# Reshaping a nanobody against a sigma factor domain protein

The target is an RNA polymerase sigma factor 70 region 4 type 2 domain-containing protein from Mycoplasmatota.

Target sequence: MKDKKDIETVDYYVNLFEQYHNFLTQNQKQVFQLYFYEDLSYSEIAEVLATSRTAAYDTLKKCLNKLEKIASKM

Starting nanobody, numbered sequentially: QVQLQESGGGLVQAGGSLRLSCAVSGITFSLAMLYWYRQAPGKQRELVAIITTFGYTPYADSAKGRFTISRDNTKNTVYLQMDNLKPEDTAVYYCNARSLSDDYWGQGTQVTVSS

Computed backbone of the complex, before any changes:
Amino acid sequence: MKDKKDIETVDYYVNLFEQYHNFLTQNQKQVFQLYFYEDLSYSEIAEVLATSRTAAYDTLKKCLNKLEKIASKM
Amino acid sequence: QVQLQESGGGLVQAGGSLRLSCAVSGITFSLAMLYWYRQAPGKQRELVAIITTFGYTPYADSAKGRFTISRDNTKNTVYLQMDNLKPEDTAVYYCNARSLSDDYWGQGTQVTVSS
């Protein structure tokens, strides 16, 4: 998983999100939007959602892996 | 119905500056992700800058420190301020708006940087 918010990473995952967000949990959608659209750090996401930095990171990782898995199917 | 109109391109000397504008109509601009792309002759179109709905502005490495994307939701306009221009910045520059399931492109504006 890419951890940097460089322009190619943002473009790639935002396009997947636009196509496949209906397959994500509500929590995954929230973490994705805070991370990519609002540019929050994991610590800031944790504060907003009343959770830990590790939980925010894990939720985003699972979200991005799910988007990748869906996109790879033919 | 949806229109993206780029302007502000032209011929400029190396080291100079240009400000590109893209006026957008026919969509809810405040909910759109806005993009600037460019395409030099014989090259693939490349992404230059993004501005998210909340103001996050990632840049391509070639643009960092020299280009600034911004948006004015009251004028439905996205901008690209380009400073310290180099001949390798010569390209047609396109704005792109994405909103949920839709993807809209402008016609492009030519930027030519002479040495």

All structures and binding outcomes here are predictions from modelled interfaces, not measurements.

## CDR3 and the target's Asp11

Would the R98L mutant be predicted to bind less well than the starting design?

Result: Yes, less well. The binder's Arg98, in CDR3, forms a salt bridge with target Asp11. Leucine cannot pair with that charge, which may explain why the mutant finds no reliable pose.

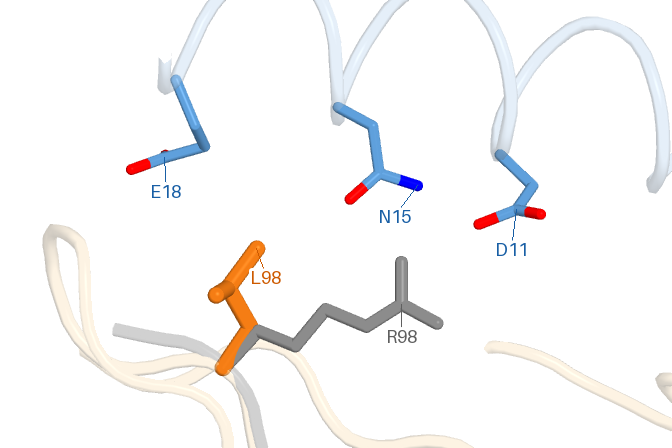
R98L, with the old side chain gray, the new one orange, and target Asp11, Asn15 and Glu18 blue. Dashes in these pictures mark polar contacts in a single prediction; the discussion ignores those that don't recur across predictions.

## CDR1, CDR2 and the target's nonpolar surface

In which direction does M33Q/I50V/F54I shift predicted affinity?

Result: Downward. Originally, CDR1's Met33 rests on target Val14, while in CDR2, Ile50 meets target Ile7, Val10 and Asp11, and Phe54 meets Tyr37 and Glu38. Smaller or more polar replacements may weaken this packing, but the mutant's placement is uncertain.

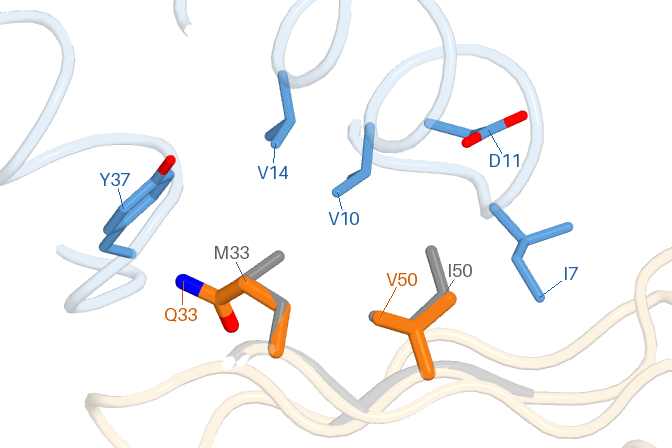
M33Q and I50V beside target Ile7, Val10, Asp11 and Val14.

Does Y56L make the modelled binder stickier?

Result: No, about equally sticky. CDR2's Tyr56 hydrogen-bonds to the backbone of target Lys5 and lies against Lys5 and Asp39. Leucine instead contacts target Val14 and Tyr37, and binder Ala60 reaches Ile7. The trade appears even, and the starting design remains the running best.

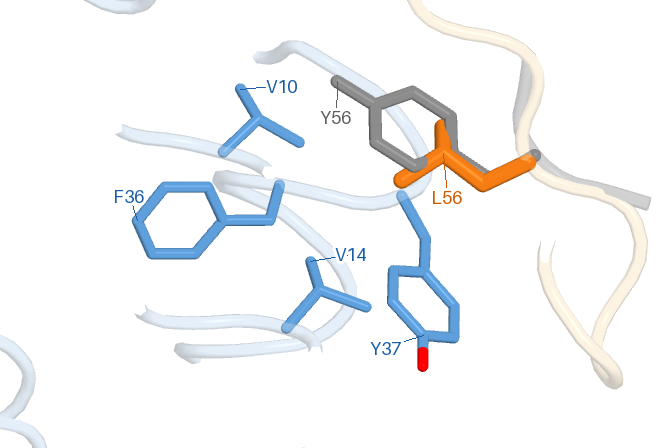
Y56L beside target Val10, Val14, Phe36 and Tyr37.

## The loops around Asp11 and Glu18

Would M33L/Y56T/R98Y/L100Y be a step backward?

Result: Yes, predicted binding worsens. The binder gives up Arg98's salt bridge and Tyr56's ring, alters Met33, and puts a bulkier residue where Leu100 only grazes target Glu18. No dependable pose emerges to separate these effects.

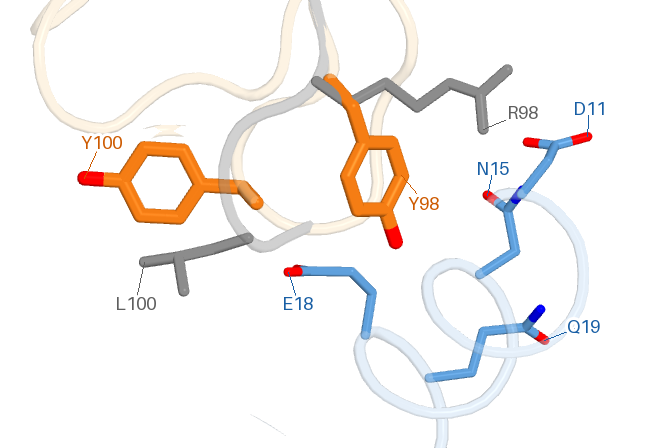
L100Y and R98Y beside target Asp11, Asn15, Glu18 and Gln19.

How does Y35R/F54M/G55S/L100N stack up against the running best?

Result: Ahead of it in predicted binding, so all four substitutions carry forward. In CDR1, Tyr35 only brushes target Asp11, whereas Arg35 takes over the salt bridge from Arg98. Met54 trades phenylalanine's packing for a light touch on target Glu18, and neither Ser55 nor Asn100 holds a steady contact. Binder Thr52, Ala60 and Ser101 gain contacts with target Glu18, Ile7 and Gln19, respectively. The relocated charge pair may seat the binder better, though its contribution is not isolated.

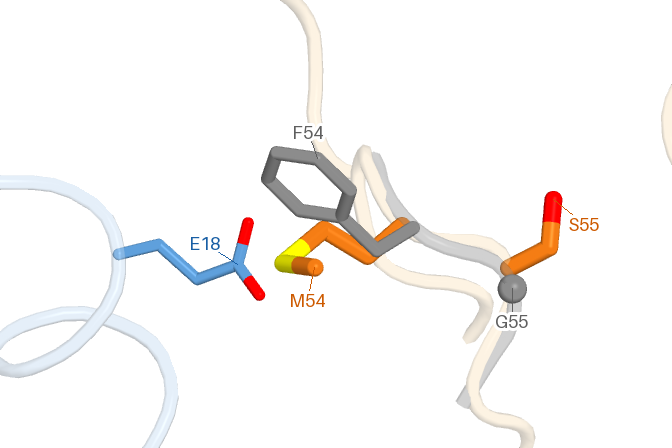
F54M and G55S with target Glu18.

Would the M33Q mutant be expected to bind less well than this new running best?

Result: Yes, less well. Binder Met33 now packs against target Asn15, whereas glutamine merely skims Asp11, Val14, Asn15 and Glu18. A polar amide that gains no hydrogen bond probably compensates poorly for the lost packing.

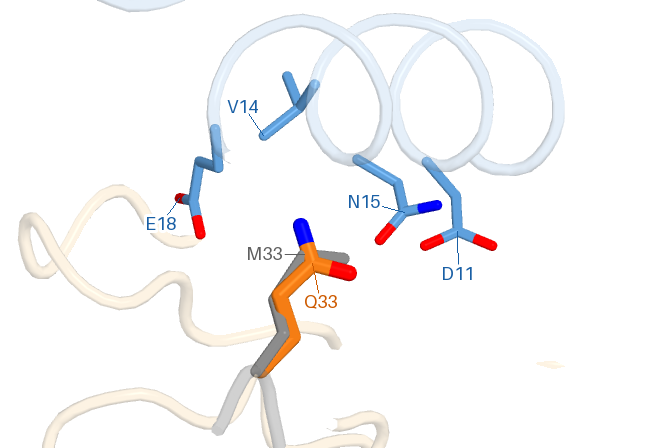
M33Q beside target Asp11, Val14, Asn15 and Glu18.

Which way does R35Y/T52S/T53S move affinity?

Result: Downward, by prediction. Binder Tyr35 replaces the salt bridge to target Asp11 with a hydrogen bond and packing, and Arg98 resumes the bridge. Both new CDR2 serines hydrogen-bond to target Glu18, as Thr53 already does. However, framework Leu47 loses target Asp11 and Ser101 loses Gln19. These losses, with that of Arg35, may outweigh the gains.

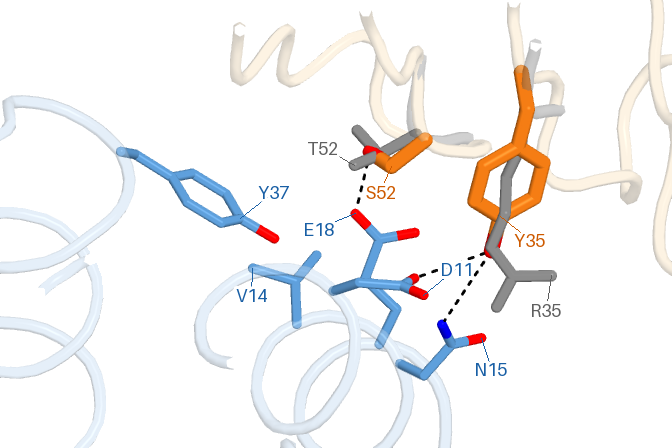
R35Y and T52S beside target Asp11, Val14 and Glu18.

Does T52S alone make the binder stickier?

Result: Yes, it is predicted to be stickier, and it is kept. Binder Thr52 leans on target Glu18, while serine hydrogen-bonds to it. Binder Met54 also settles against Glu18, and Tyr56 against Val10 and Val14. Removing a methyl group plausibly lets the loop fit closer. The previous mutant's loss therefore likely involves R35Y, T53S or both.

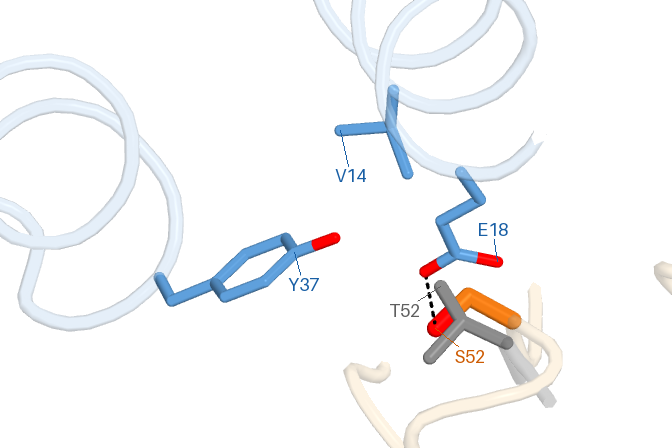
T52S beside target Val14, Glu18 and Tyr37.

## The loops around Asn15

True or false: Y59F/R98L/N100G weakens predicted binding?

Result: False, it strengthens it, and this mutant becomes the running best. Binder Gly100 gains a backbone hydrogen bond to target Asn15, perhaps through glycine's flexibility, although Ser101 loses its bond to Gln19. Leu98 preserves the packing against Asn15, and Phe59, like tyrosine, hardly reaches target Ile7. R98L, harmful earlier, is probably tolerable because Arg35 now supplies the salt bridge.

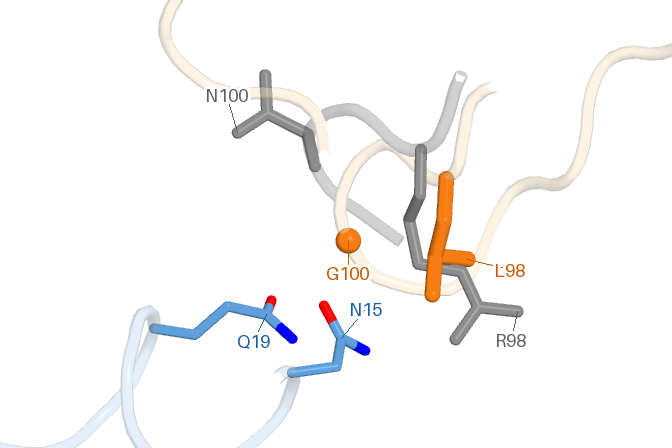
R98L and N100G beside target Asn15 and Gln19.

Would M33Q/M54W/L98R set the binder back?

Result: Yes, computed binding worsens. Binder Gln33 exchanges methionine's packing for a hydrogen bond to target Asp11, and Trp54 extends beyond Glu18 and Tyr37 to Phe17 and His21. But Arg98 scarcely meets target Asn15, and Gly100's bond to it disappears. Broader CDR2 contact may not repay a loosened CDR3.

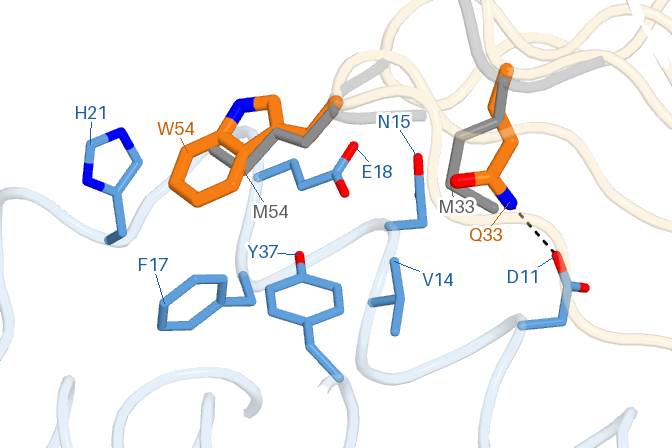
M54W and M33Q beside target Asp11, Phe17, Glu18, His21 and Tyr37.

## CDR2 and its neighbours along the target helices

How does R35Y/M54S/P58H compare with the running best?

Result: Far behind it in predicted binding, with no trustworthy pose. The binder loses the arginine paired with target Asp11 and the methionine lying on Glu18 and Tyr37. Histidine may also crowd the spot where CDR2's Pro58 meets target Val10.

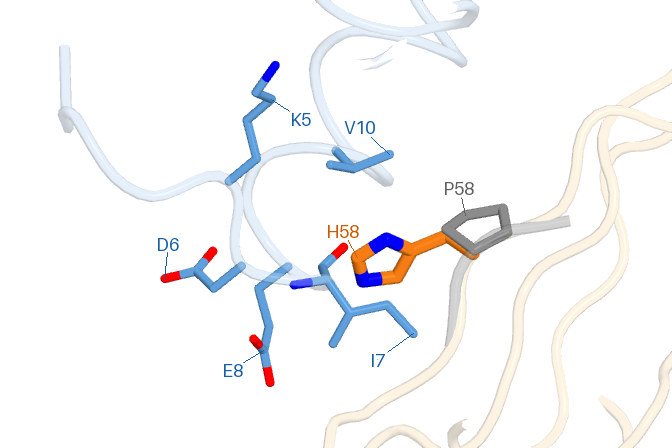
P58H beside target Lys5, Ile7 and Val10.

Would M33G/I50Y/S52E be predicted to bind less well than the running best?

Result: Yes, far less well. Its pose is unresolved, but chemistry suggests reasons. Glycine removes Met33's packing against target Asp11, Val14 and Asn15. Tyrosine adds bulk where Ile50 fits against Ile7 and Asp11. Glutamate puts a negative charge where Ser52 bonds to the target's negative Glu18.

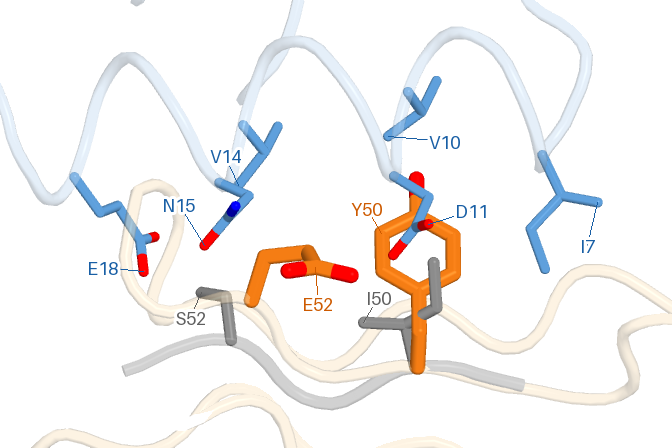
I50Y and S52E beside target Ile7, Asp11 and Glu18.

In which direction does I50T/Y56L/L98Q push affinity?

Result: Sharply downward, by prediction. Binder Thr50 and Gln98 gain hydrogen bonds to target Asp11 and Asn15, respectively. Yet position 50 loses target Ile7, Leu56 lacks tyrosine's Val10 contact and its bond to the Phe36 backbone, and Gly100 releases Asn15. New polar contacts apparently cannot replace what is lost.

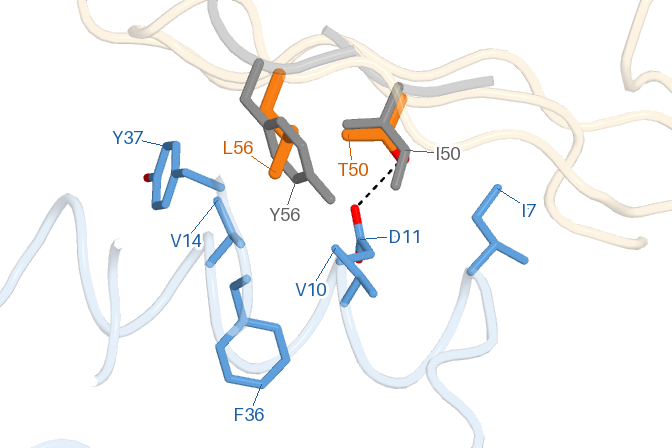
Y56L and I50T beside target Ile7, Val10, Asp11 and Phe36.

Does M33Q/Y56L/P58A make the binder stickier?

Result: Yes, stickier in the model, and all three substitutions are kept. Binder Gln33 hydrogen-bonds to both the backbone and side chain of target Asp11 while retaining methionine's contact with Asn15. Leu56 forgoes tyrosine's hydrogen bond but nestles against target Val14, Phe36 and Tyr37. Ala58 keeps proline's contact with Val10. Elsewhere, binder Ile50 gains Val10 and Met54 gains a backbone bond to Glu18, while Ala60 leaves Ile7.

Alone in earlier designs, M33Q hurts and Y56L is neutral. Replacing the rigid proline may let both fit better, but no mutant tests P58A separately.

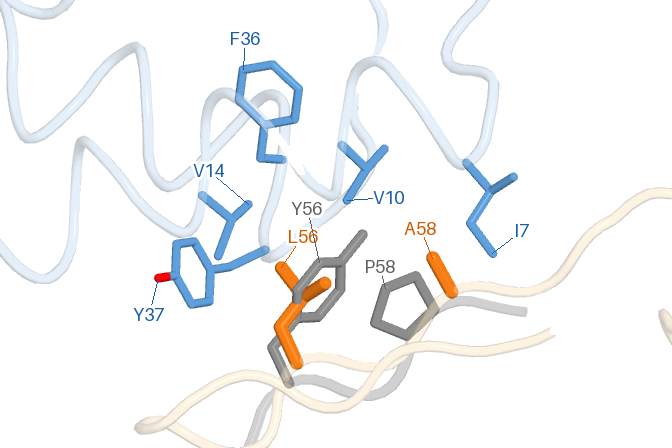
Y56L and P58A beside target Val10, Val14, Phe36 and Tyr37.

True or false: S52E/L56I/F59L makes a weaker binder?

Result: True, it is predicted to be much weaker, and it cannot be placed reliably. Binder Glu52 again risks repelling target Glu18. Isoleucine's branching may disturb Leu56's fit against target Val14, Phe36 and Tyr37, while Phe59 has little contact to lose.

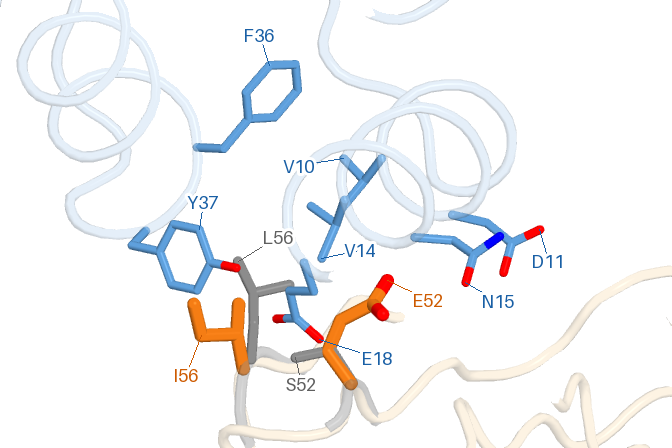
L56I and S52E beside target Val14, Glu18, Phe36 and Tyr37.

Would R35Q/F59Y/G100Q be a step backward?

Result: Yes, predicted binding worsens greatly, and no clear pose emerges. Neutral Gln35 cannot keep the binder's salt bridge to target Asp11, and Gln100 may disfavor the backbone shape that reaches Asn15. Position 59 only brushes target Ile7 in earlier designs, with either ring.

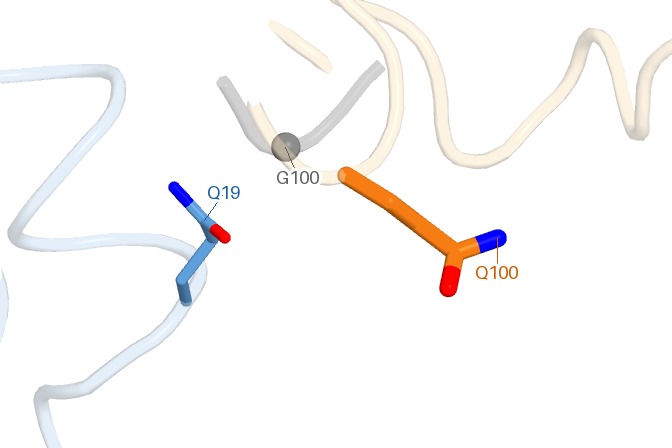
G100Q beside target Gln19.

## The whole interface

The best design is the one produced by M33Q/Y56L/P58A, with a confidently modelled interface and far better predicted binding than the start. Altogether it carries M33Q/Y35R/T52S/F54M/G55S/Y56L/P58A/Y59F/R98L/L100G.

Final sequence: QVQLQESGGGLVQAGGSLRLSCAVSGITFSLAQLRWYRQAPGKQRELVAIISTMSLTAFADSAKGRFTISRDNTKNTVYLQMDNLKPEDTAVYYCNALSGSDDYWGQGTQVTVSS

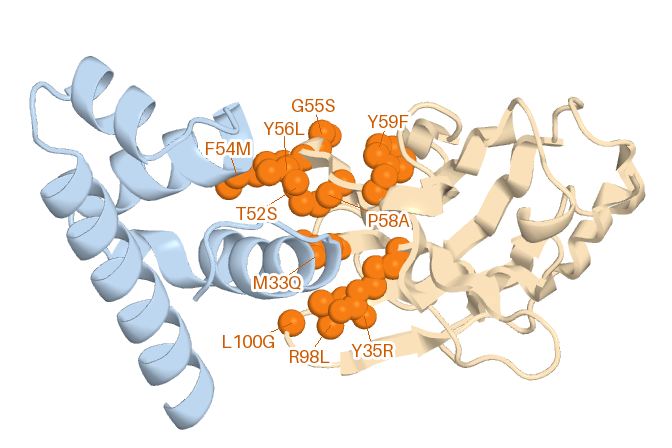
The final complex, with the target pale blue, the binder pale orange and the substituted side chains as orange spheres.

The predictions favor a binder that satisfies three polar target residues. Asp11 takes a positive charge from Arg35 and, in the right surroundings, hydrogen bonds from Gln33. Glu18 takes hydrogen bonds from the small Ser52 and Thr53. Asn15 meets Leu98 and the backbone of Gly100. Alongside these, the binder's nonpolar Leu47, Ile50, Leu56 and Ala58 cover target Ile7, Val10, Val14, Phe36 and Tyr37.

The predictions disfavor removing Arg35, replacing Ile50 or putting glutamate at position 52, although each warning comes from mutants with several substitutions.